# Modifying a nanobody against a PadR family regulator

The target, a PadR family transcriptional regulator from Bacillota, has the sequence: MDSQLKRGILNICILQLLKQEDRYGYDIIKILQGLFPDTDESTIYAILRRLNKGGLTEVYYSEKSLGPQRKYYKIVEKGELYLKENIASWNEIVRIFHELEIM

The starting nanobody has the sequence: QVKLEESGGGLVQAGGSLRLSCAASERNYRIYAMAWFRQAPGAEREFVAVIDWFDGSTYYADSVKGRFTISRDNAKVTVYLQMNNLKREDTAVYFCAVEAAERGRKTPIPEIYWGQGTQVTVSS

Structure prediction before any mutation:
Amino acid sequence: MDSQLKRGILNICILQLLKQEDRYGYDIIKILQGLFPDTDESTIYAILRRLNKGGLTEVYYSEKSLGPQRKYYKIVEKGELYLKENIASWNEIVRIFHELEIM
Amino acid sequence: QVKLEESGGGLVQAGGSLRLSCAASERNYRIYAMAWFRQAPGAEREFVAVIDWFDGSTYYADSVKGRFTISRDNAKVTVYLQMNNLKREDTAVYFCAVEAAERGRKTPIPEIYWGQGTQVTVSS
Repeated sequence: MDSQLKRGILNICILQLLKQEDRYGYDIIKILQGLFPDTDESTIYAILRRLNKGGLTEVYYSEKSLGPQRKYYKIVEKGELYLKENIASWNEIVRIFHELEIM
Repeated sequence: QVKLEESGGGLVQAGGSLRLSCAASERNYRIYAMAWFRQAPGAEREFVAVIDWFDGSTYYADSVKGRFTISRDNAKVTVYLQMNNLKREDTAVYFCAVEAAERGRKTPIPEIYWGQGTQVTVSS
């Protein structure tokens, strides 16, 4: 899969996972590597950092922890709007592919 | 509401070994870590060892490094503490602890749940 296309898809996938529930980094890594076996952890962490820098997510640490504190990722309103817009764009791509008989 | 069942405590000679077990009885909870703590008479409860439930990373108190080993069985939701070369100073009530959060919440709220403790007595 083209690297630019994959990164755009991973943005949507990560934000959708965070819309369902706040997650720590390792949880996100395990889920996405199950769906995209060729994607390494460094790529996923880089996307997580970019989403946070862009204001689409926030991070927080667990207050109660038996070991080192866990870093949780949380989607915020700006991220939910971005996700909604990108899902709509993907649906339009699917419609176009049907019209051109690619799908 | 995670329930913990500890076992394996008892009386042992100095230099001996014991293996503690703790099974988590959980319904609709995600387990994040399990740990062992201990409390000697007249002392504060102290950390012994912890194991991360997902990646298996372990951390130990300096006083037990090289003698104690924490391990897990994810399928049984069970943590173990192998205690070798036991010393009189290891005499304490050993408590199992679990860090867990109720499933299905948008924002996880991890809590620490404690077992009832199991006595370990190291004699001369």

The site includes two target loops, E21 to Y24 and the stretch from S62 to R70, along with helix residues such as Y26 and strand residues such as Y72. Numbering runs sequentially along each chain and follows no antibody scheme. All structures and binding outcomes here are predictions from a modelled interface, not measurements.

Each candidate changes the nanobody and is compared with the working design, the best version up to that point.

## 1. P110H

P110, in CDR3, only grazes the target's K64 and Y72. With P110H, binding is predicted to be tighter than at the start, and this candidate becomes the working design.

The histidine rests against target S62 and Y72 and hydrogen-bonds to the latter. Its ring offers reach and polar atoms that proline lacks, which probably explains the gain.

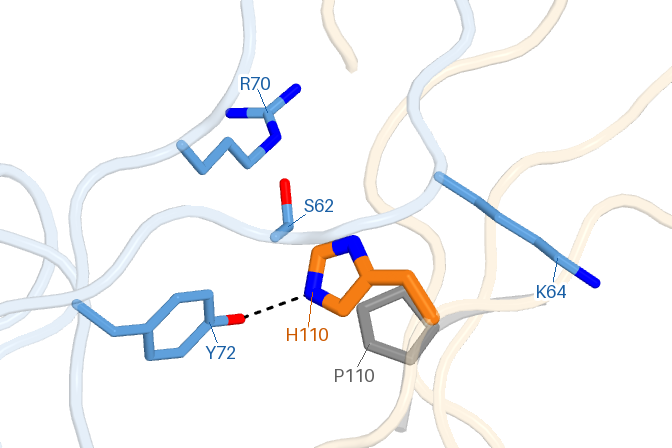
P110H beside target S62, K64, R70 and Y72, with the old side chain gray, the new one orange and target residues blue. In every panel, a dashed line is a polar contact in that particular model; the description keeps to bonds found in a majority of the models.

## 2. Y32E

In CDR1, Y32 lies against the target's Y24 and R70, hydrogen-bonding to R70 through its backbone and also to target Y72. Should Y32E be adopted, the target is expected to be held far more weakly, so tyrosine stays.

Modelling yields no reliable placement for this nanobody, leaving no new contacts to examine. A negative charge might seem to suit the nearby arginine, but it apparently cannot replace a broad aromatic surface.

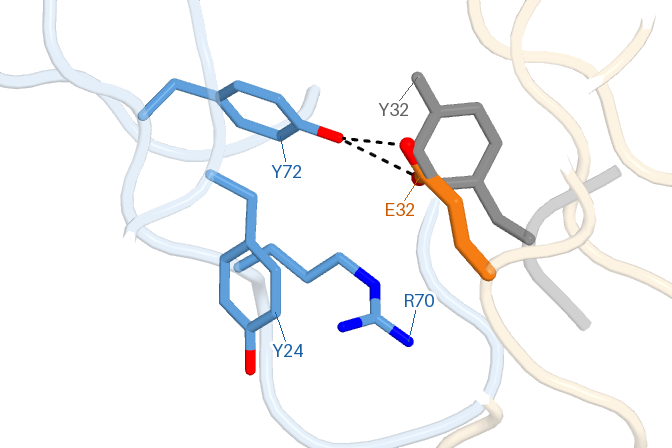
Y32E with target Y24, R70 and Y72.

## 3. F54H and P108I

F54, in CDR2, touches target Y24, Y26 and R70, while P108, in CDR3, sits against target D22 and Y72. The predicted effect of F54H with P108I is neutral, and neither is kept.

H54 still meets both tyrosines and hydrogen-bonds to target Y24. I108 preserves proline's contacts and adds a backbone hydrogen bond to target Y60. These gains may be offset elsewhere, as nanobody E99 loses its salt bridge to target R70 and nanobody T107 its bond to target D22.

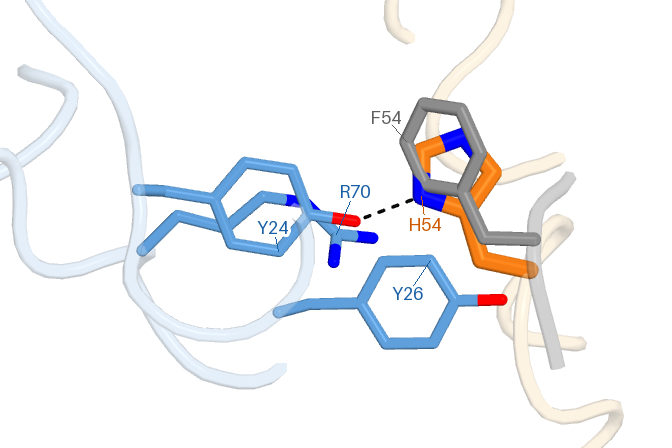
F54H with target Y24, Y26 and R70.

## 4. H110E

H110 contacts the target's S62 and Y72, with a hydrogen bond to the tyrosine. H110E probably binds more loosely than the working design, according to the model, and is set aside.

Glutamate keeps both the contact and the bond with target Y72 but no longer touches S62. The hydrogen bond alone therefore seems insufficient, and histidine's flat, largely uncharged ring may fit this surface better.

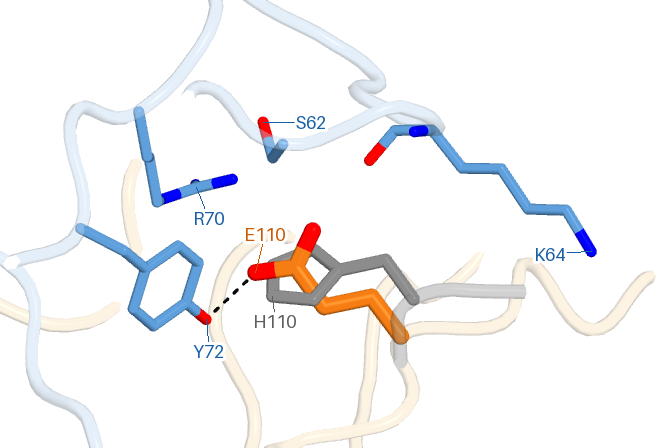
H110E with target S62, K64, R70 and Y72.

## 5. Y32N and R105E

Y32N replaces the ring beside target Y24, R70 and Y72, and R105E reverses a CDR3 charge that scarcely reaches target E21. With both adopted, the predicted hold on the target is much weaker, and the pair is dropped.

N32 retains only the hydrogen bond to target Y72, while E105 remains peripheral. Losing the ring is a plausible cause, given Y32E, but repulsion between E105 and the target's acidic loop could also contribute.

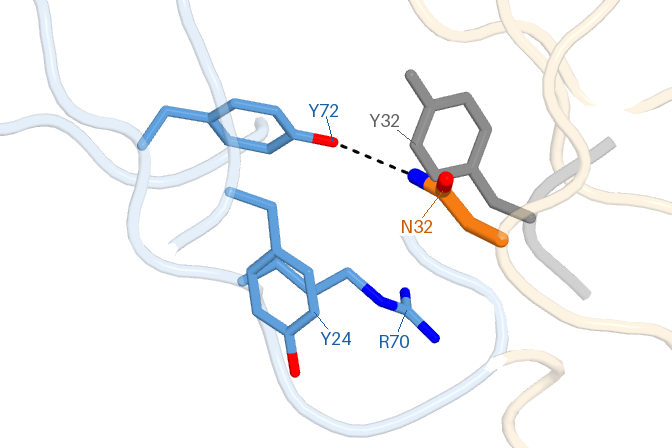
Y32N with target Y24, R70 and Y72.

## 6. P108G

P108G removes the CDR3 proline that leans on target D22 and Y72. The computed effect is strongly unfavorable for binding, so proline remains.

Glycine makes a backbone hydrogen bond to target Y60 but gives up both original contacts. Nanobody Y32 also loses hold of target R70, and nanobody K106 its bond to the backbone of target L18. Glycine probably leaves a gap and makes the loop more flexible.

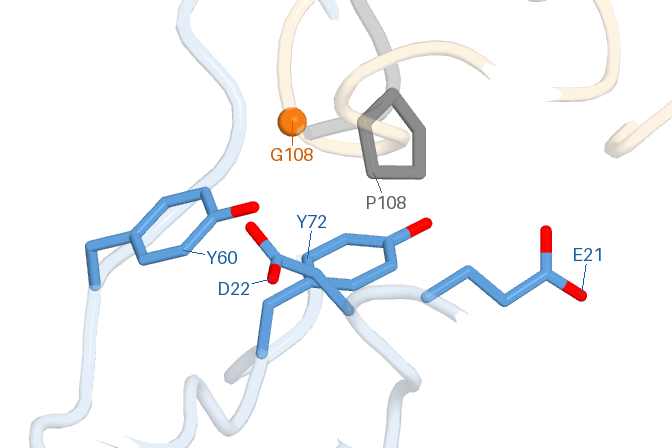
P108G with target E21, D22, Y60 and Y72.

## 7. Y32I

Y32I puts a branched hydrocarbon in place of the tyrosine touching target Y24, R70 and Y72. This candidate is predicted to bind more loosely than the working design and is not retained.

Isoleucine keeps the contact and backbone bond with target R70, but loses Y24 and Y72. The penalty is milder than for glutamate, suggesting that nonpolar bulk does part of the job and tyrosine's longer reach does more.

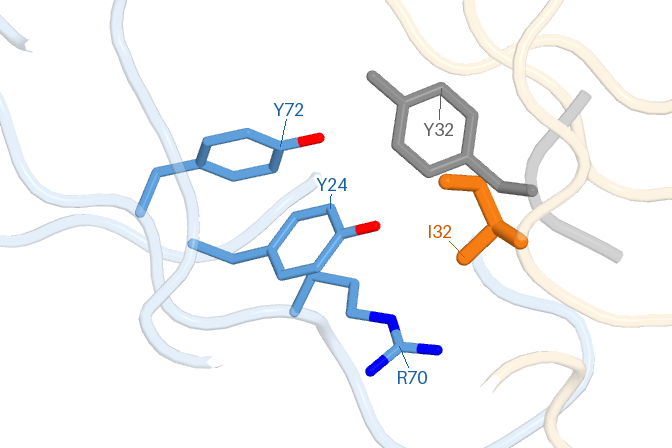
Y32I with target Y24, R70 and Y72.

## 8. D55N

D55, in CDR2, brushes the target's Y26. Should D55N be adopted, the target is expected to be held about as tightly, so the working design stands.

Asparagine settles more closely against that tyrosine. It resembles aspartate in shape but is neutral, which suggests that charge matters little here.

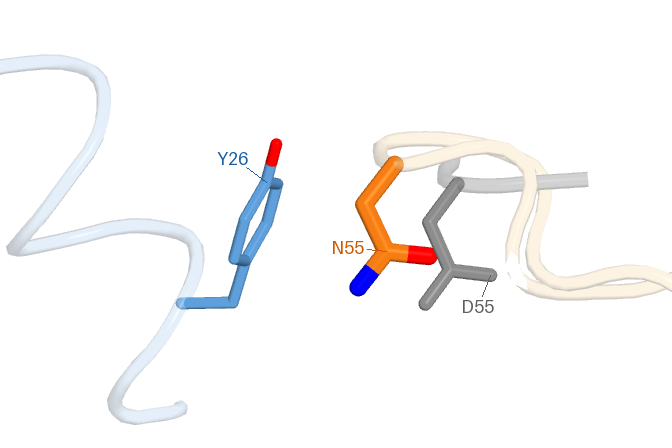
D55N with target Y26.

## 9. K106R and T107P

In CDR3, K106 touches target K19 and E21, bonds to the backbones of target L18 and D22, and forms a salt bridge with D22. Its neighbor T107 also hydrogen-bonds to target D22. The modelled effect of K106R with T107P is unfavorable, and both are discarded.

Arginine shifts to the backbones of target K19 and Q20, while proline rests on target Y60. Neither bonds to D22. Positive charge alone evidently does not preserve this network, though the cost cannot be assigned to one change.

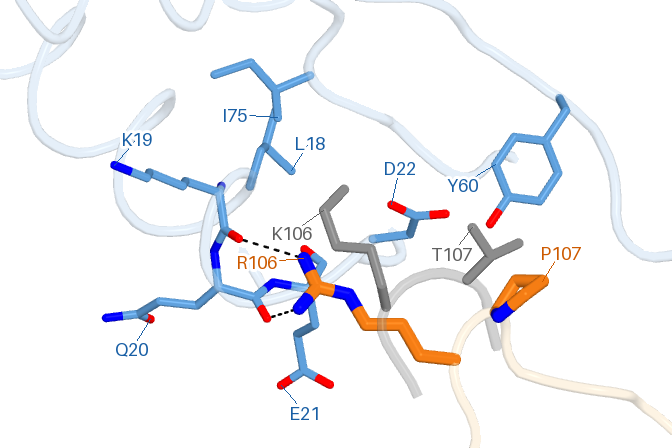
K106R and T107P with target L18 to D22, Y60 and I75.

## 10. T107I

T107I removes the hydroxyl from the residue that hydrogen-bonds to target D22. Predicted binding is looser than for the working design, which keeps its threonine.

Isoleucine makes only glancing contact with target D22 and Y60. It probably places nonpolar bulk beside a charged group without finding a snug fit in return.

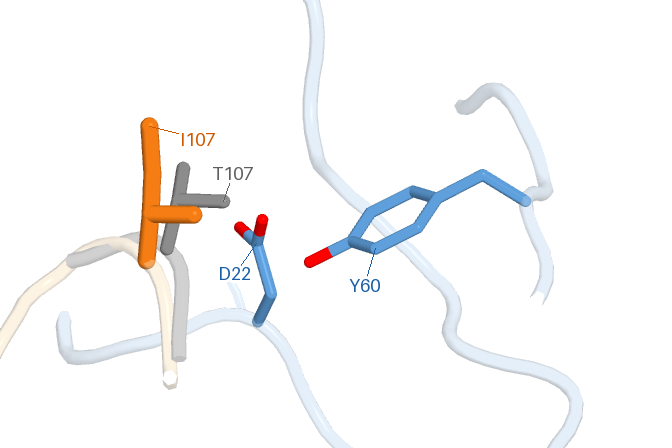
T107I with target D22 and Y60.

## 11. T107H

T107H exchanges the same partner of target D22 for a polar ring. With this change, the modelled hold is about equally tight, and threonine is retained.

Histidine both touches and hydrogen-bonds to target D22, but nanobody K106 loses its salt bridge there and its bond to target L18. The gains and losses may cancel.

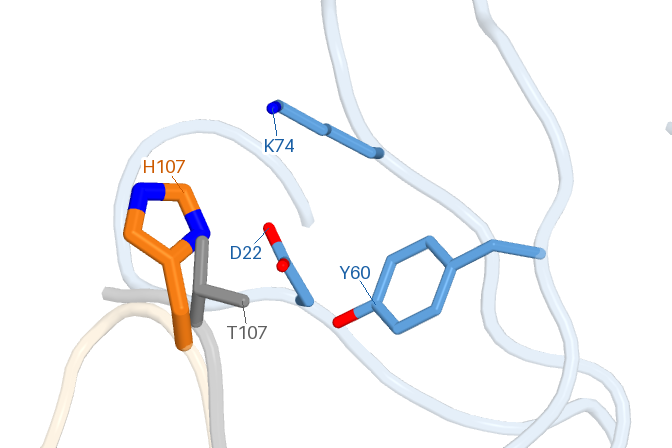
T107H with target D22, Y60 and K74.

## 12. F54S and T107P

F54S shrinks the side chain beside target Y24, Y26 and R70, while T107P replaces the threonine bonded to target D22. Their combined effect is predicted to be neutral, and neither is carried forward.

Serine touches target Y26 and bonds to it through its own backbone. Proline makes little contact, and nanobody K106 loses its bonds to target L18 and D22. The contacts do not readily explain why these losses are tolerated, although one change could be compensating for the other.

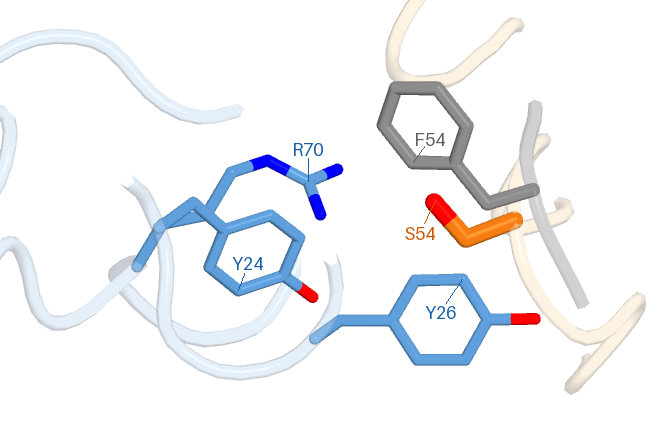
F54S with target Y24, Y26 and R70.

## 13. F54I and I109V

F54I replaces the ring against target Y24, Y26 and R70, and I109V shortens a CDR3 residue with no lasting target contact. This candidate is predicted to bind more tightly and becomes the working design, carrying both changes alongside P110H.

I54 fits against both target tyrosines, while V109 stays out of contact. Nanobody K106 now reaches target Q20 and nanobody H110 reaches target R70, although nanobody E99 loses its salt bridge. A better fit at 54 or a subtle adjustment of CDR3 could be responsible, as neither change is tested alone.

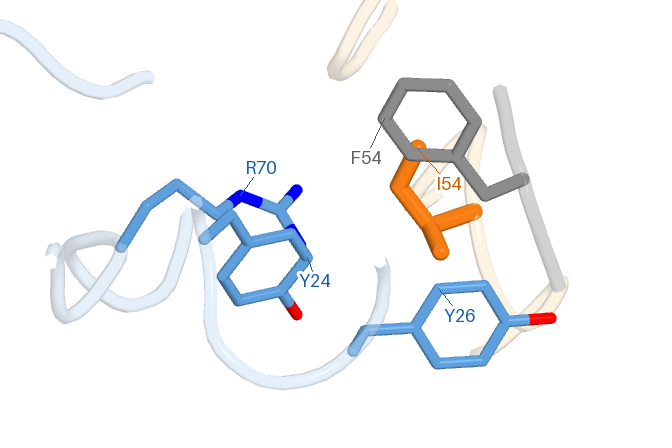
F54I with target Y24, Y26 and R70.

## 14. Y59M and I112W

Y59, in CDR2, lightly touches target P68, and I112, in CDR3, lies along target K64, S65 and L66. Should Y59M and I112W be adopted, the expected hold is far weaker, so both are rejected.

The model finds no trustworthy bound arrangement. Tryptophan may crowd the target loop around L66, but the loss of the tyrosine could matter too.

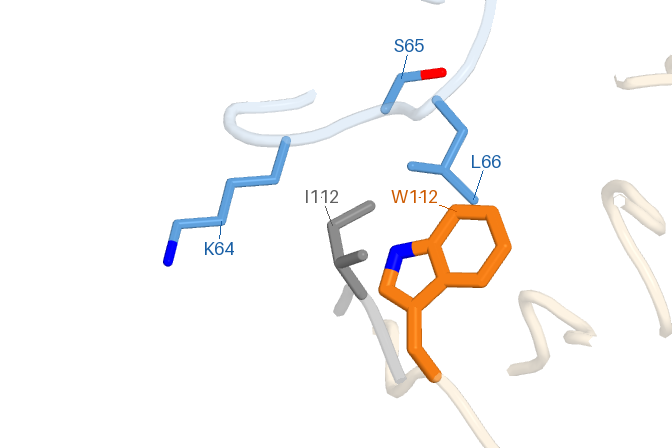
I112W with target K64, S65 and L66.

## 15. R105V

R105V trims the long, charged side chain that just reaches target E21. Its computed effect on binding is neutral, and arginine stays.

Valine is equally marginal to the interface. Tolerance of such a different residue suggests that the positive charge adds little, though it does not show that a negative one is harmless.

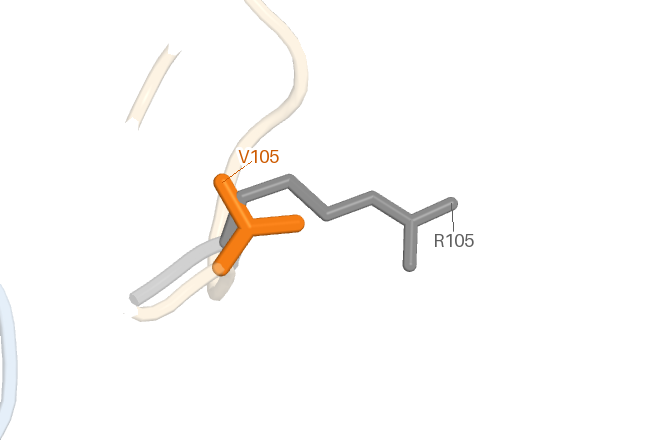
R105V, with no target residue close enough to be drawn.

## 16. P108M

P108M puts a long, flexible side chain where proline meets target D22 and Y72. The model indicates looser binding than for the working design, and the change is dropped.

Methionine keeps target Y72 and gains the backbone bond to Y60, but loses D22, as does nanobody T107. Isoleucine, glycine and methionine all form that Y60 bond without a predicted improvement. Only isoleucine keeps both original contacts, and only its candidate, which includes F54H, holds level. Compact bulk seems to matter more than the extra bond.

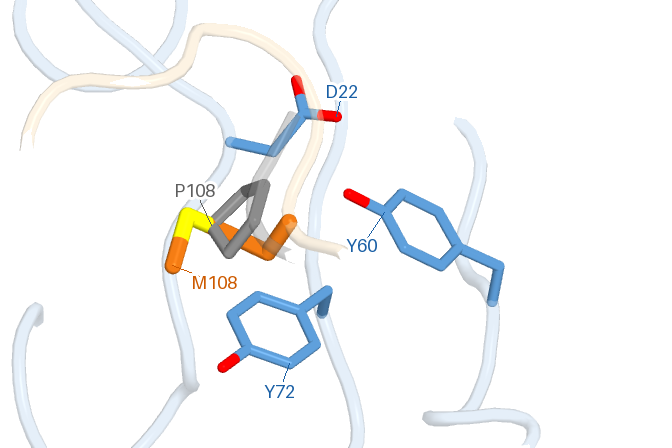
P108M with target D22, Y60 and Y72.

## 17. D52E

D52, in CDR2, forms a salt bridge with target R70, and D52E lengthens it by one carbon. With this change, the target is predicted to be held more tightly, so E52 joins the working design.

The salt bridge persists while its surroundings shift. Nanobody I54 trades target Y24 for K30, and nanobody D55 hydrogen-bonds to target Y26. The longer acid may let CDR2 settle better against the helix. The gain comes even though nanobody Y32 loses its hydrogen bonds and nanobody R30 approaches the like-charged target R23.

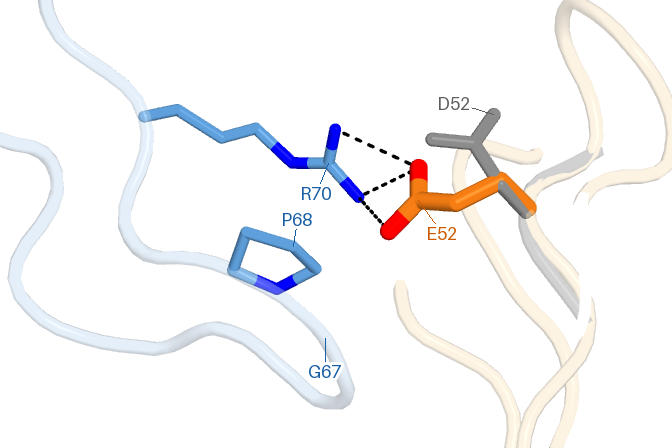
D52E with target G67, P68 and R70, the old binder overlaid on the new pose.

## 18. T107Q

T107Q substitutes a longer amide for the threonine bonded to target D22. The predicted effect is neutral, leaving the working design unchanged.

Glutamine gives up that bond and lies against target Y60. The bond therefore seems dispensable, and isoleucine's earlier penalty may reflect its nonpolar bulk or poor fit.

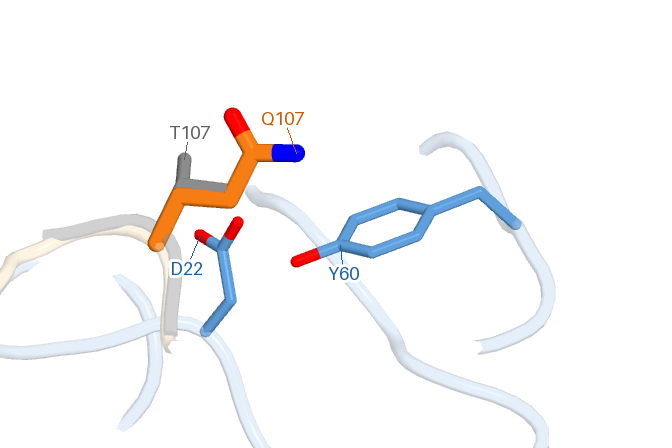
T107Q with target D22 and Y60.

## 19. T107S

T107S removes a methyl group from the threonine that hydrogen-bonds to target D22. In predicted binding, this candidate is practically indistinguishable from the working design, and it is not adopted.

Serine preserves the bond, so the methyl group apparently contributes little.

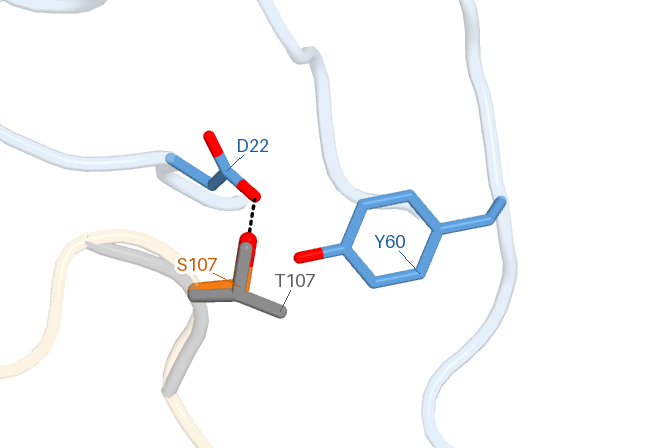
T107S with target D22 and Y60.

## The resulting design and what the target favors

The best design is candidate 17, which carries D52E, F54I, I109V and P110H. It has a confidently modelled interface and is predicted to bind far better than the starting nanobody.

Its sequence is: QVKLEESGGGLVQAGGSLRLSCAASERNYRIYAMAWFRQAPGAEREFVAVIEWIDGSTYYADSVKGRFTISRDNAKVTVYLQMNNLKREDTAVYFCAVEAAERGRKTPVHEIYWGQGTQVTVSS

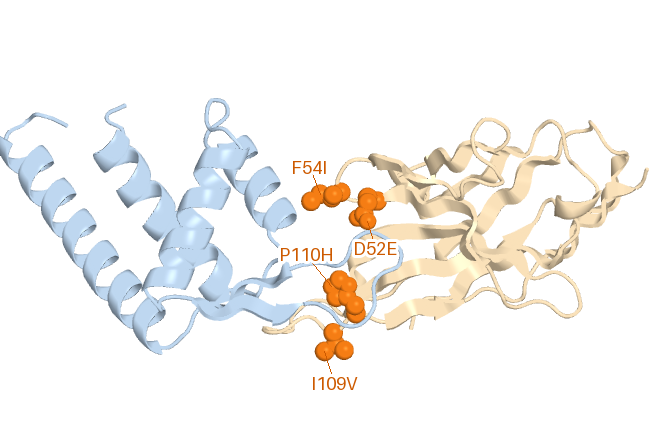
The final complex, with the target pale blue, the binder pale orange and side chains that differ from the start as orange spheres.

The predictions favor surrounding target R70 with an aromatic ring and acids. Nanobody Y32 covers target Y24 and R70, and its packing appears more important than its hydrogen bonds. At nanobody position 52, glutamate is preferred to aspartate, and nanobody E99 also bridges to R70 in the final model. Target L66 nestles among nanobody A33, A35, F37, V50, A97, E99 and I112, a mostly nonpolar pocket that these candidates scarcely probe.

In CDR3, the predictions favor histidine at 110 and a compact proline at 108, both against target Y72, with lysine at 106 facing target D22. Position 107 accepts several polar side chains, while 55 tolerates asparagine and 105 valine. Position 54 need not be aromatic, and its isoleucine rests against the target helix at Y26, D27 and K30.

The changes to avoid, on these predictions, are removing the ring at nanobody position 32, placing glycine or methionine at 108, isoleucine at 107 or glutamate at 110, and pairing K106R with T107P or Y59M with I112W.